Student: The target is a thioredoxin domain-containing protein from Rhizoctonia solani, with this sequence: MAPIIEIASLPQLNRILEEAAESKKLAILDFYSTTCRPCKAIAPSYETFAEKYKNIVFLKCDIGAAEPVADEYGITTVPAFMFLKNEIKVDQVHGAGEISVKALETAIQKHGTGN

The starting nanobody, numbered sequentially like the target, is: EVQLVESGGGLVQAGDSLRLSCTASGRTLRFPAPAWFRQAPGKEREFVSVIKWRIQSTDYADSVRGRFSISADSAKNTVYLQMNSLKPEDTAVYYCAVAEYFRRSLYGQVGGYDHWGQGTQVTVSS

Predicted starting complex, target first:
């Protein structure tokens, strides 16, 4: 089973977020594009975190392929990592080429331990 | 079938406040961007406000910005419109509307919404 789920549509995402909320799990949604070099640079670290933090739902969404999802969540620049609890945004880590592995993991630890 | 019920309308004087509520029933689906519209006598239905509750993002028609405030209680499937500093030109039937999925090209337009309430009358006397 892949630790990171690719989001292709709003119905798929909504169902996954509802399940995560019912299980009281944090969900993280990685917005990326296939032409985004900073997205590619951080992707291996995101995969590592998905293996490390198995109690968190790790998702990713190609904003070019799933435009309605990006529109719903107001995403216009990538990379962006949105943190959701109970289906509601609680944090976002973003910035063109400015996201560090440490900043991303700090946010994961802040929200993933019930804080 | 989704049914939307508006409440909280009434007759008030200019400068007063009023709070409208809209509750969805029939299904437990949470709608991503519930909105308020209004229709004054002899006019077309016009956008008032919308909230994307999952990201807590709000938007307003220019005529009400700074006076009206939209909020949502997703657990109760309810959206609210707080109307402050009411003016006679705010007199209208107020409708809540929802769509199953957000569509950017129809944002704030009547055609972008799938389900509508029957409306609640707000009358503001001078």
């Amino acid at each position: 089973m892949a630790p990171i789920i690719e989001i292709a549509s709003l119905p798929q995402l909504n169902r996954i977020l509802e399940e995560a909320a019912e299980s009281k799990k944090l969900a993280i949604l990685d917005f990326y594009s296939t032409t985004c070099r900073p997205c590619k640079a951080i992707a291996p670290s995101y995969e590592t975190f998905a293996e490390k933090y198995k109690n968190i739902v790790f998702l990713k969404c190609d904003i070019g392929a799933a435009e309605p999802v990006a529109d719903e969540y107001g995403i216009t620049t990538v990379p962006a990592f949105m943190f959701l609890k109970n289906e509601i945004k609680v944090d976002q880590v973003h910035g063109a080429g400015e996201i560090s592995v440490k900043a991303l993991e700090t946010a994961i630890q802040k929200h993933g331990t019930g804080n | 079938e989704v049914q939307l019920v508006e409440s909280g309308g009434g007759l008030v004087q200019a400068g007063d406040s009023l709070r409208l509520s809209c509750t969805a029933s029939g299904r437990t689906l949470r709608f991503p961007a519930p909105a308020w519209f209004r229709q004054a006598p002899g006019k077309e239905r016009e956008f008032v406000s919308v909230i994307k509750w999952r990201i807590q993002s709000t938007d307003y028609a220019d005529s009400v910005r700074g006076r009206f405030s939209i909020s949502a209680d997703s657990a109760k499937n309810t959206v609210y419109l707080q109307m402050n500093s009411l003016k006679p030109e705010d007199t209208a039937v107020y409708y809540c509307a929802v769509a199953e999925y957000f569509r950017r090209s129809l944002y704030g337009q009547v055609g972008g919404y799938d389900h509508w309430g029957q409306g609640t009358q707000v009358t503001v006397s001078s």

Tutor: All structures and binding changes here are computed, not measured, with each variant judged by how a prediction model scores its interface.

Student: What happens when the first round gives the binder R30F, R54L and F102G?

Tutor: Computed binding goes down sharply. At the start, R30 in CDR1 and R54 in CDR2 both form salt bridges with the target's E87, while F102 in CDR3 lies against its D71 and E72. Phenylalanine and leucine cannot pair with an acid, and glycine has no side chain to pack. Those losses may all matter, but the variant has no reliable pose to check.

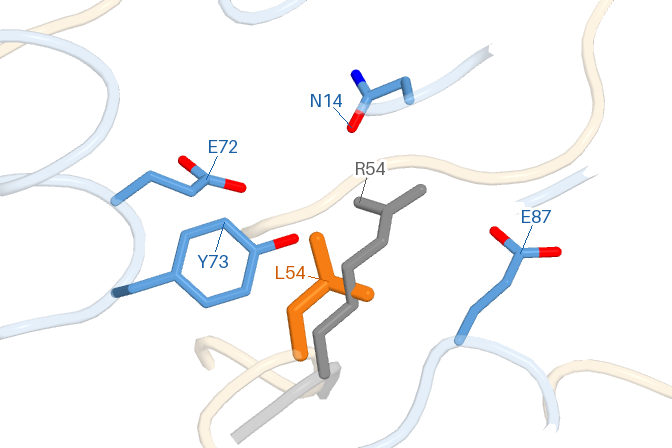
R54L is overlaid on the earlier design's pose near E72, Y73 and E87, with the old side chain gray, the new one orange and target residues blue. Here and below, any dashes link polar atoms that lie close in one sampled model; the text counts only contacts that most of the models share.

Student: What about P32S with I55F?

Tutor: The pair is far inferior by the score. P32 in CDR1 rests on the target's E72, and I55 in CDR2 nestles against its Y73, M82 and K89. Serine may loosen the loop, or phenylalanine may fit awkwardly, but the model cannot place this variant with confidence.

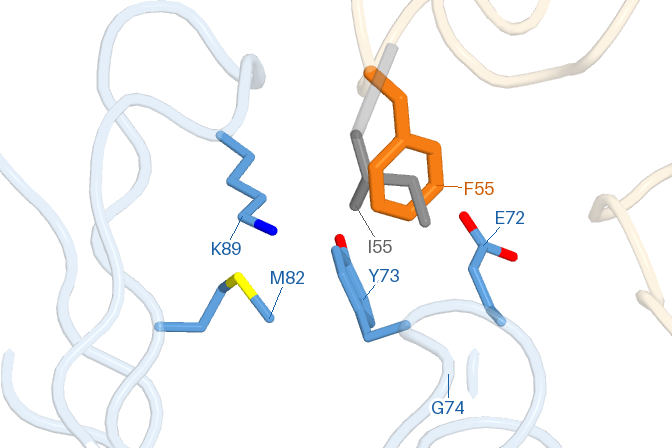
I55F is shown near the target's Y73, M82 and K89.

Student: And K52N with Q56R, both in CDR2?

Tutor: Computed binding goes down. K52 donates a hydrogen bond to the backbone of the target's D71, which the shorter asparagine may not reach. Q56 only grazes the target's I88 and K89. The new pose is uncertain, so that explanation is tentative.

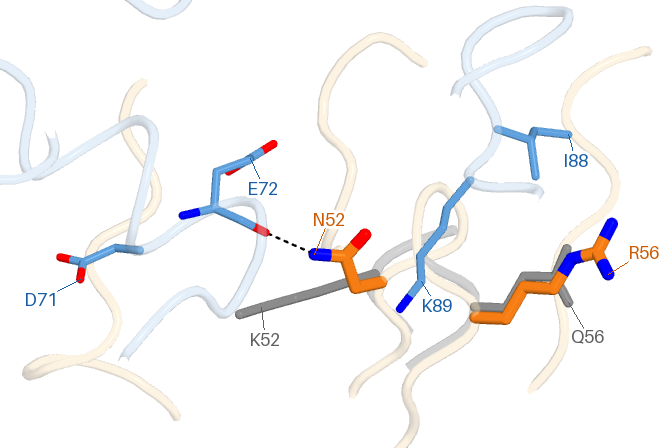
K52N and Q56R appear with the target's D71, E72, I88 and K89.

Student: Suppose the binder takes neighbouring tyrosines, R54Y and I55Y?

Tutor: Computed binding falls a long way, and no dependable pose emerges. The binder gives up a charge that pairs with the target's E87 and puts a bulky ring where isoleucine meets the target's Y73 and M82. Either could be costly.

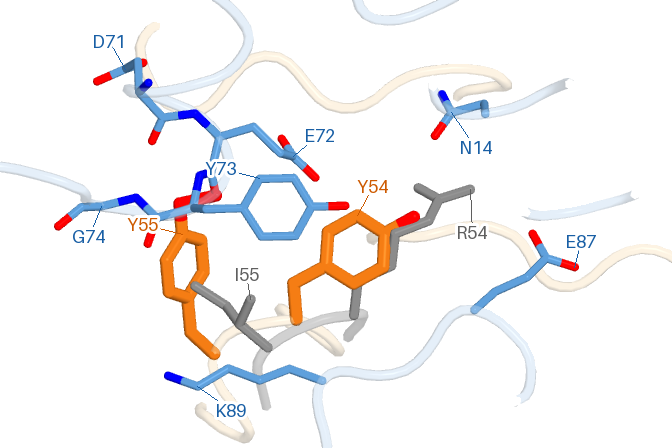
R54Y and I55Y are drawn near the target's E72, Y73, E87 and K89.

Student: How do R54N, Y101M and F102Y fare together?

Tutor: They are much inferior by the score. Asparagine is polar but cannot replace R54's salt bridge. In CDR3, methionine removes the ring that Y101 lays on the target's L10 and P11, and F102 gains a hydroxyl. With the pose unresolved, no single cause stands out.

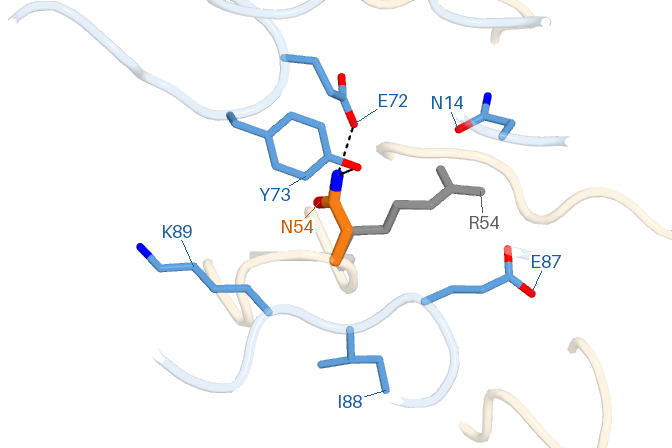
R54N is shown near the target's E72, Y73 and E87.

Student: What does W53R with Y101N do?

Tutor: It sends computed binding steeply down. W53 in CDR2 covers the target's E87 and I88, and Y101 covers its L10 and P11. Trading both aromatics for polar side chains plausibly sacrifices hydrophobic packing, though the predicted placement is too doubtful to show it.

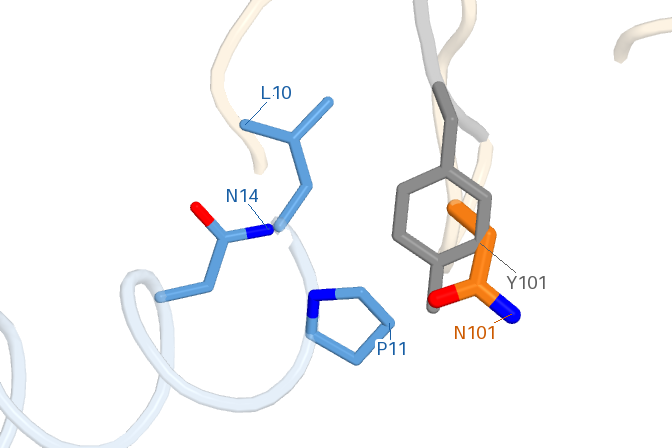
Y101N appears beside the target's L10, P11 and N14.

Student: Next, what about L29R and K52R?

Tutor: Computed binding goes up, and this becomes the running best. Where K52 bonds to the backbone of the target's D71, R52 reaches that of both D71 and E72. Arginine's broad, hydrogen-rich tip suits such neighbouring carbonyls. R54 adds a salt bridge to the target's E72 and packing on Y73, and Q56 settles on its I88, although Y101 leaves its P11. Position 29 in CDR1 makes no lasting contact either way, so K52R is the likelier contributor, but it is not tested alone.

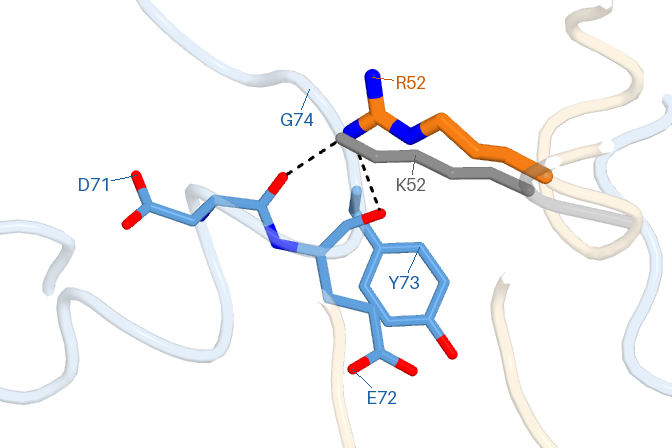
K52R is shown with the target's D71, E72, Y73 and G74.

Student: Building on that, how do P34M and R104N turn out?

Tutor: They are inferior to the running best by the score. R104 in CDR3 has a salt bridge with the target's D71, while N104 holds no contact. Position 34 in CDR1 stays off the target with either residue. The lost charge pair may matter in this combination.

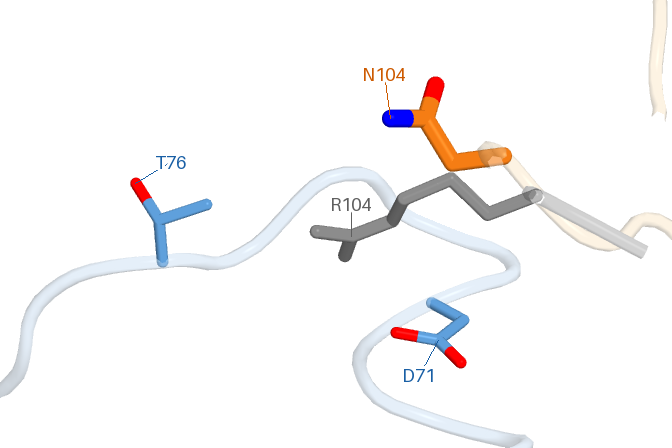
R104N is drawn near the target's D71 and T76.

Student: And R104N with A99P and G111E, all in CDR3?

Tutor: This combination is superior by the score and becomes the running best. N104 only brushes the target's D71, so that salt bridge is evidently dispensable here. Positions 99 and 111 have no persistent contact before or after. Elsewhere, R29 now packs and hydrogen-bonds with the target's N14 and pairs with its E18, while R30 loses the target's E87 and I55 loses its M82. A reshaped loop might shift the binder, but the contacts don't reveal which change helps.

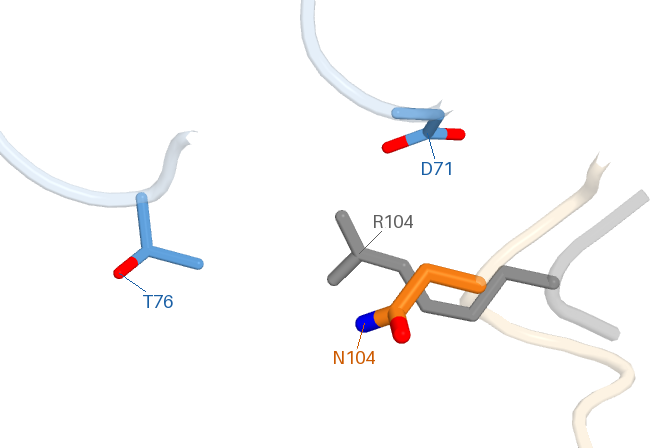
R104N in this variant appears with the target's D71 and T76.

Student: What comes of P32H with W53K?

Tutor: A large drop in computed binding. H32 only skims the target's E72 and E87, whereas proline packs against E72. K53 hardly meets the target's I88, suggesting that a slender, charged chain is a poor substitute for tryptophan's broad face. R29 also lets go of the target's N14.

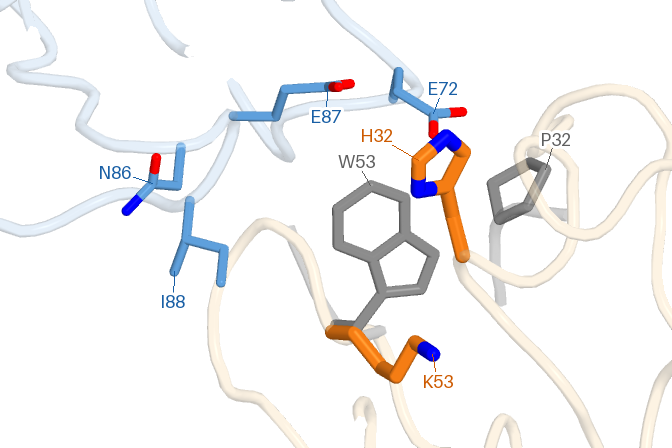
P32H and W53K are shown with the target's E72, E87 and I88.

Student: How about R29P, P32I and N104T?

Tutor: By the score, they are far inferior. Proline loses R29's links to the target's N14, E18 and E87. I32 still packs on the target's E72, and T104 hydrogen-bonds to its D71, but F102's backbone bond to E72 disappears. Moving a proline within CDR1 may distort the loop, and the new bond evidently doesn't compensate.

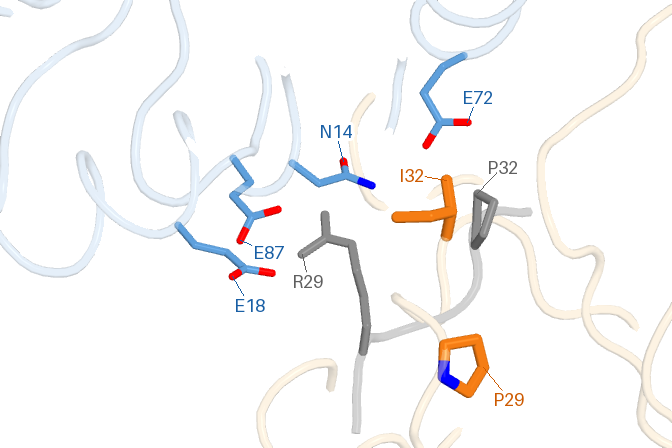
R29P and P32I appear near the target's N14, E18, E72 and E87.

Student: What if CDR2 takes W53I, I55F and Q56R?

Tutor: Computed binding goes down heavily. F55 extends isoleucine's packing on the target's Y73 to M82 and K89, and R54 gains contacts with its L84 and E87 backbone. However, I53 scarcely reaches the target's I88, R56 keeps I88 but loses glutamine's bond to the K89 backbone, and R29 leaves the target's N14 and E18. Hydrophobicity alone may not be enough at position 53.

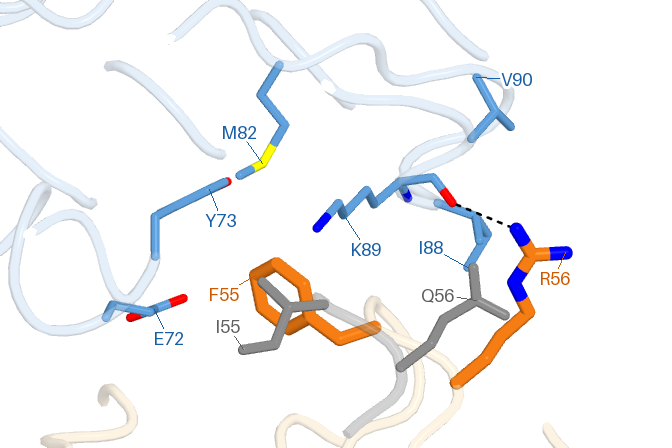
I55F and Q56R are drawn with the target's Y73, M82, I88 and K89.

Student: And R29Y with P32H?

Tutor: That variant is far inferior by the score. Y29 barely meets the target's N14 and cannot keep arginine's salt bridges. H32 packs on the target's E72 and even adds a hydrogen bond. Every variant replacing P32 has fared badly, hinting that its rigidity matters, though other changes always accompany it.

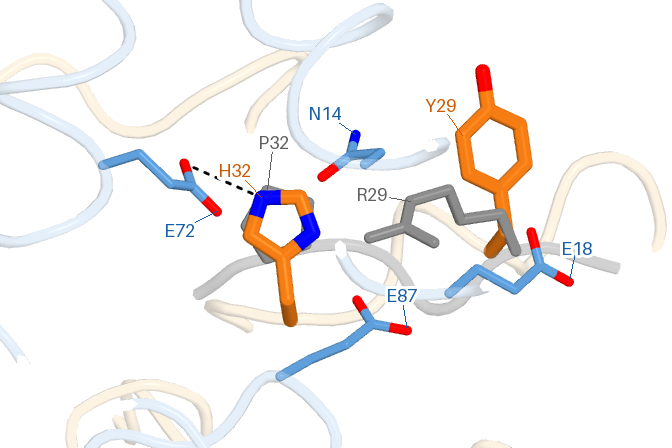
R29Y and P32H are shown near the target's N14, E18, E72 and E87.

Student: Where do P34M, L106G and Y107R lead?

Tutor: Computed binding goes up, giving a new running best. Neither position 34 nor CDR3's 106 and 107 holds the target before or after, so the effect is presumably indirect. R103 gains a salt bridge with the target's E67, I55 returns to its M82 and Y101 to its P11, while R29 releases its N14 and E18. P34M has now appeared in both a loss and a gain, so its own effect is unclear.

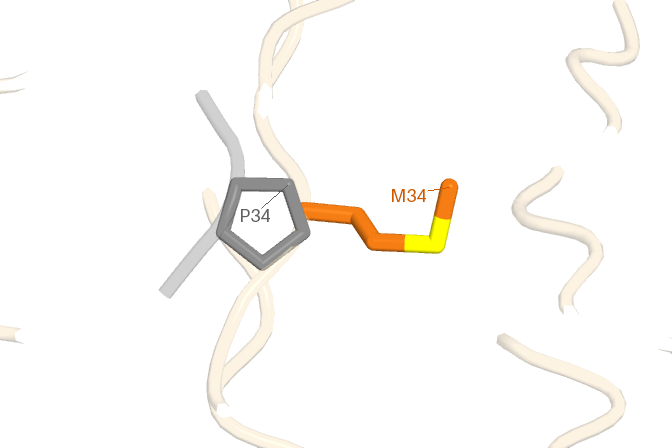
P34M is shown with no target residue close enough to draw.

Student: What happens with R54Y, Y101I and F102K?

Tutor: Computed binding drops far below the running best, with no trustworthy pose. Tyrosine cannot reproduce R54's salt bridges to the target's E72 and E87. The rings resting on the target's L10, P11 and E72 go too, so the damage could be shared.

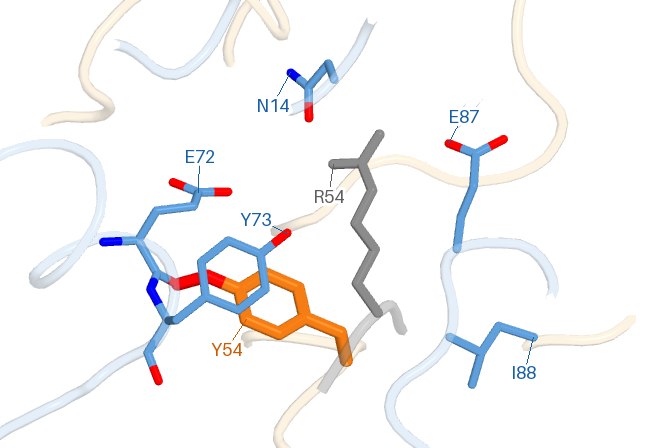
R54Y appears near the target's E72, Y73, E87 and I88.

Student: Which design comes out best overall?

Tutor: The one from round fourteen, carrying L29R, P34M, K52R, A99P, R104N, L106G, Y107R and G111E. It is far superior to the start by the score, and its interface is confidently predicted. Its sequence is: EVQLVESGGGLVQAGDSLRLSCTASGRTRRFPAMAWFRQAPGKEREFVSVIRWRIQSTDYADSVRGRFSISADSAKNTVYLQMNSLKPEDTAVYYCAVPEYFRNSGRGQVEGYDHWGQGTQVTVSS

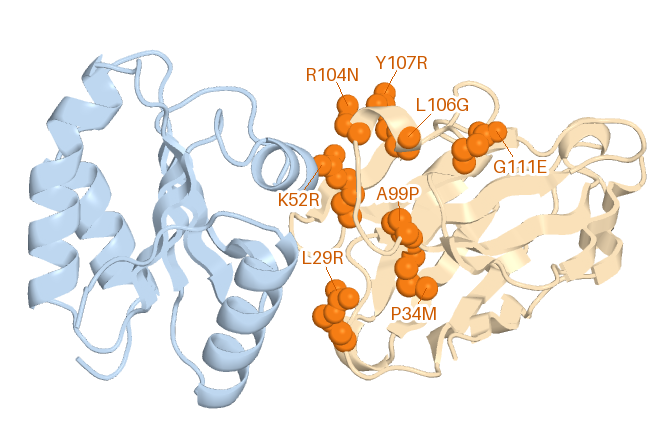
The final complex shows the target in pale blue and the binder in pale orange, with side chains that differ from the start as orange spheres.

Student: So what does this target want from a binder?

Tutor: The predictions favor positive charge facing its acidic residues. The binder's R54 pairs with the target's E72 and E87, R30 with E87, and R103 with E67 and D71. Backbone hydrogen bonds complement these: the binder's R52, F102 and N104 hold the target's helix at D71 and E72, while R54 and Q56 hold its strand at K89.

They also favor well-fitted packing, with the binder's W53 on the target's I88, I55 on Y73 and M82, Y101 on L10 and P11, and P32 and F102 on E72.

The predictions argue against removing R54's charge, replacing P32 or those aromatics, or putting a ring at 55, although each verdict rests on combined changes. Positions off the interface appear more open to variation, and an extra contact alone is no promise of better computed binding.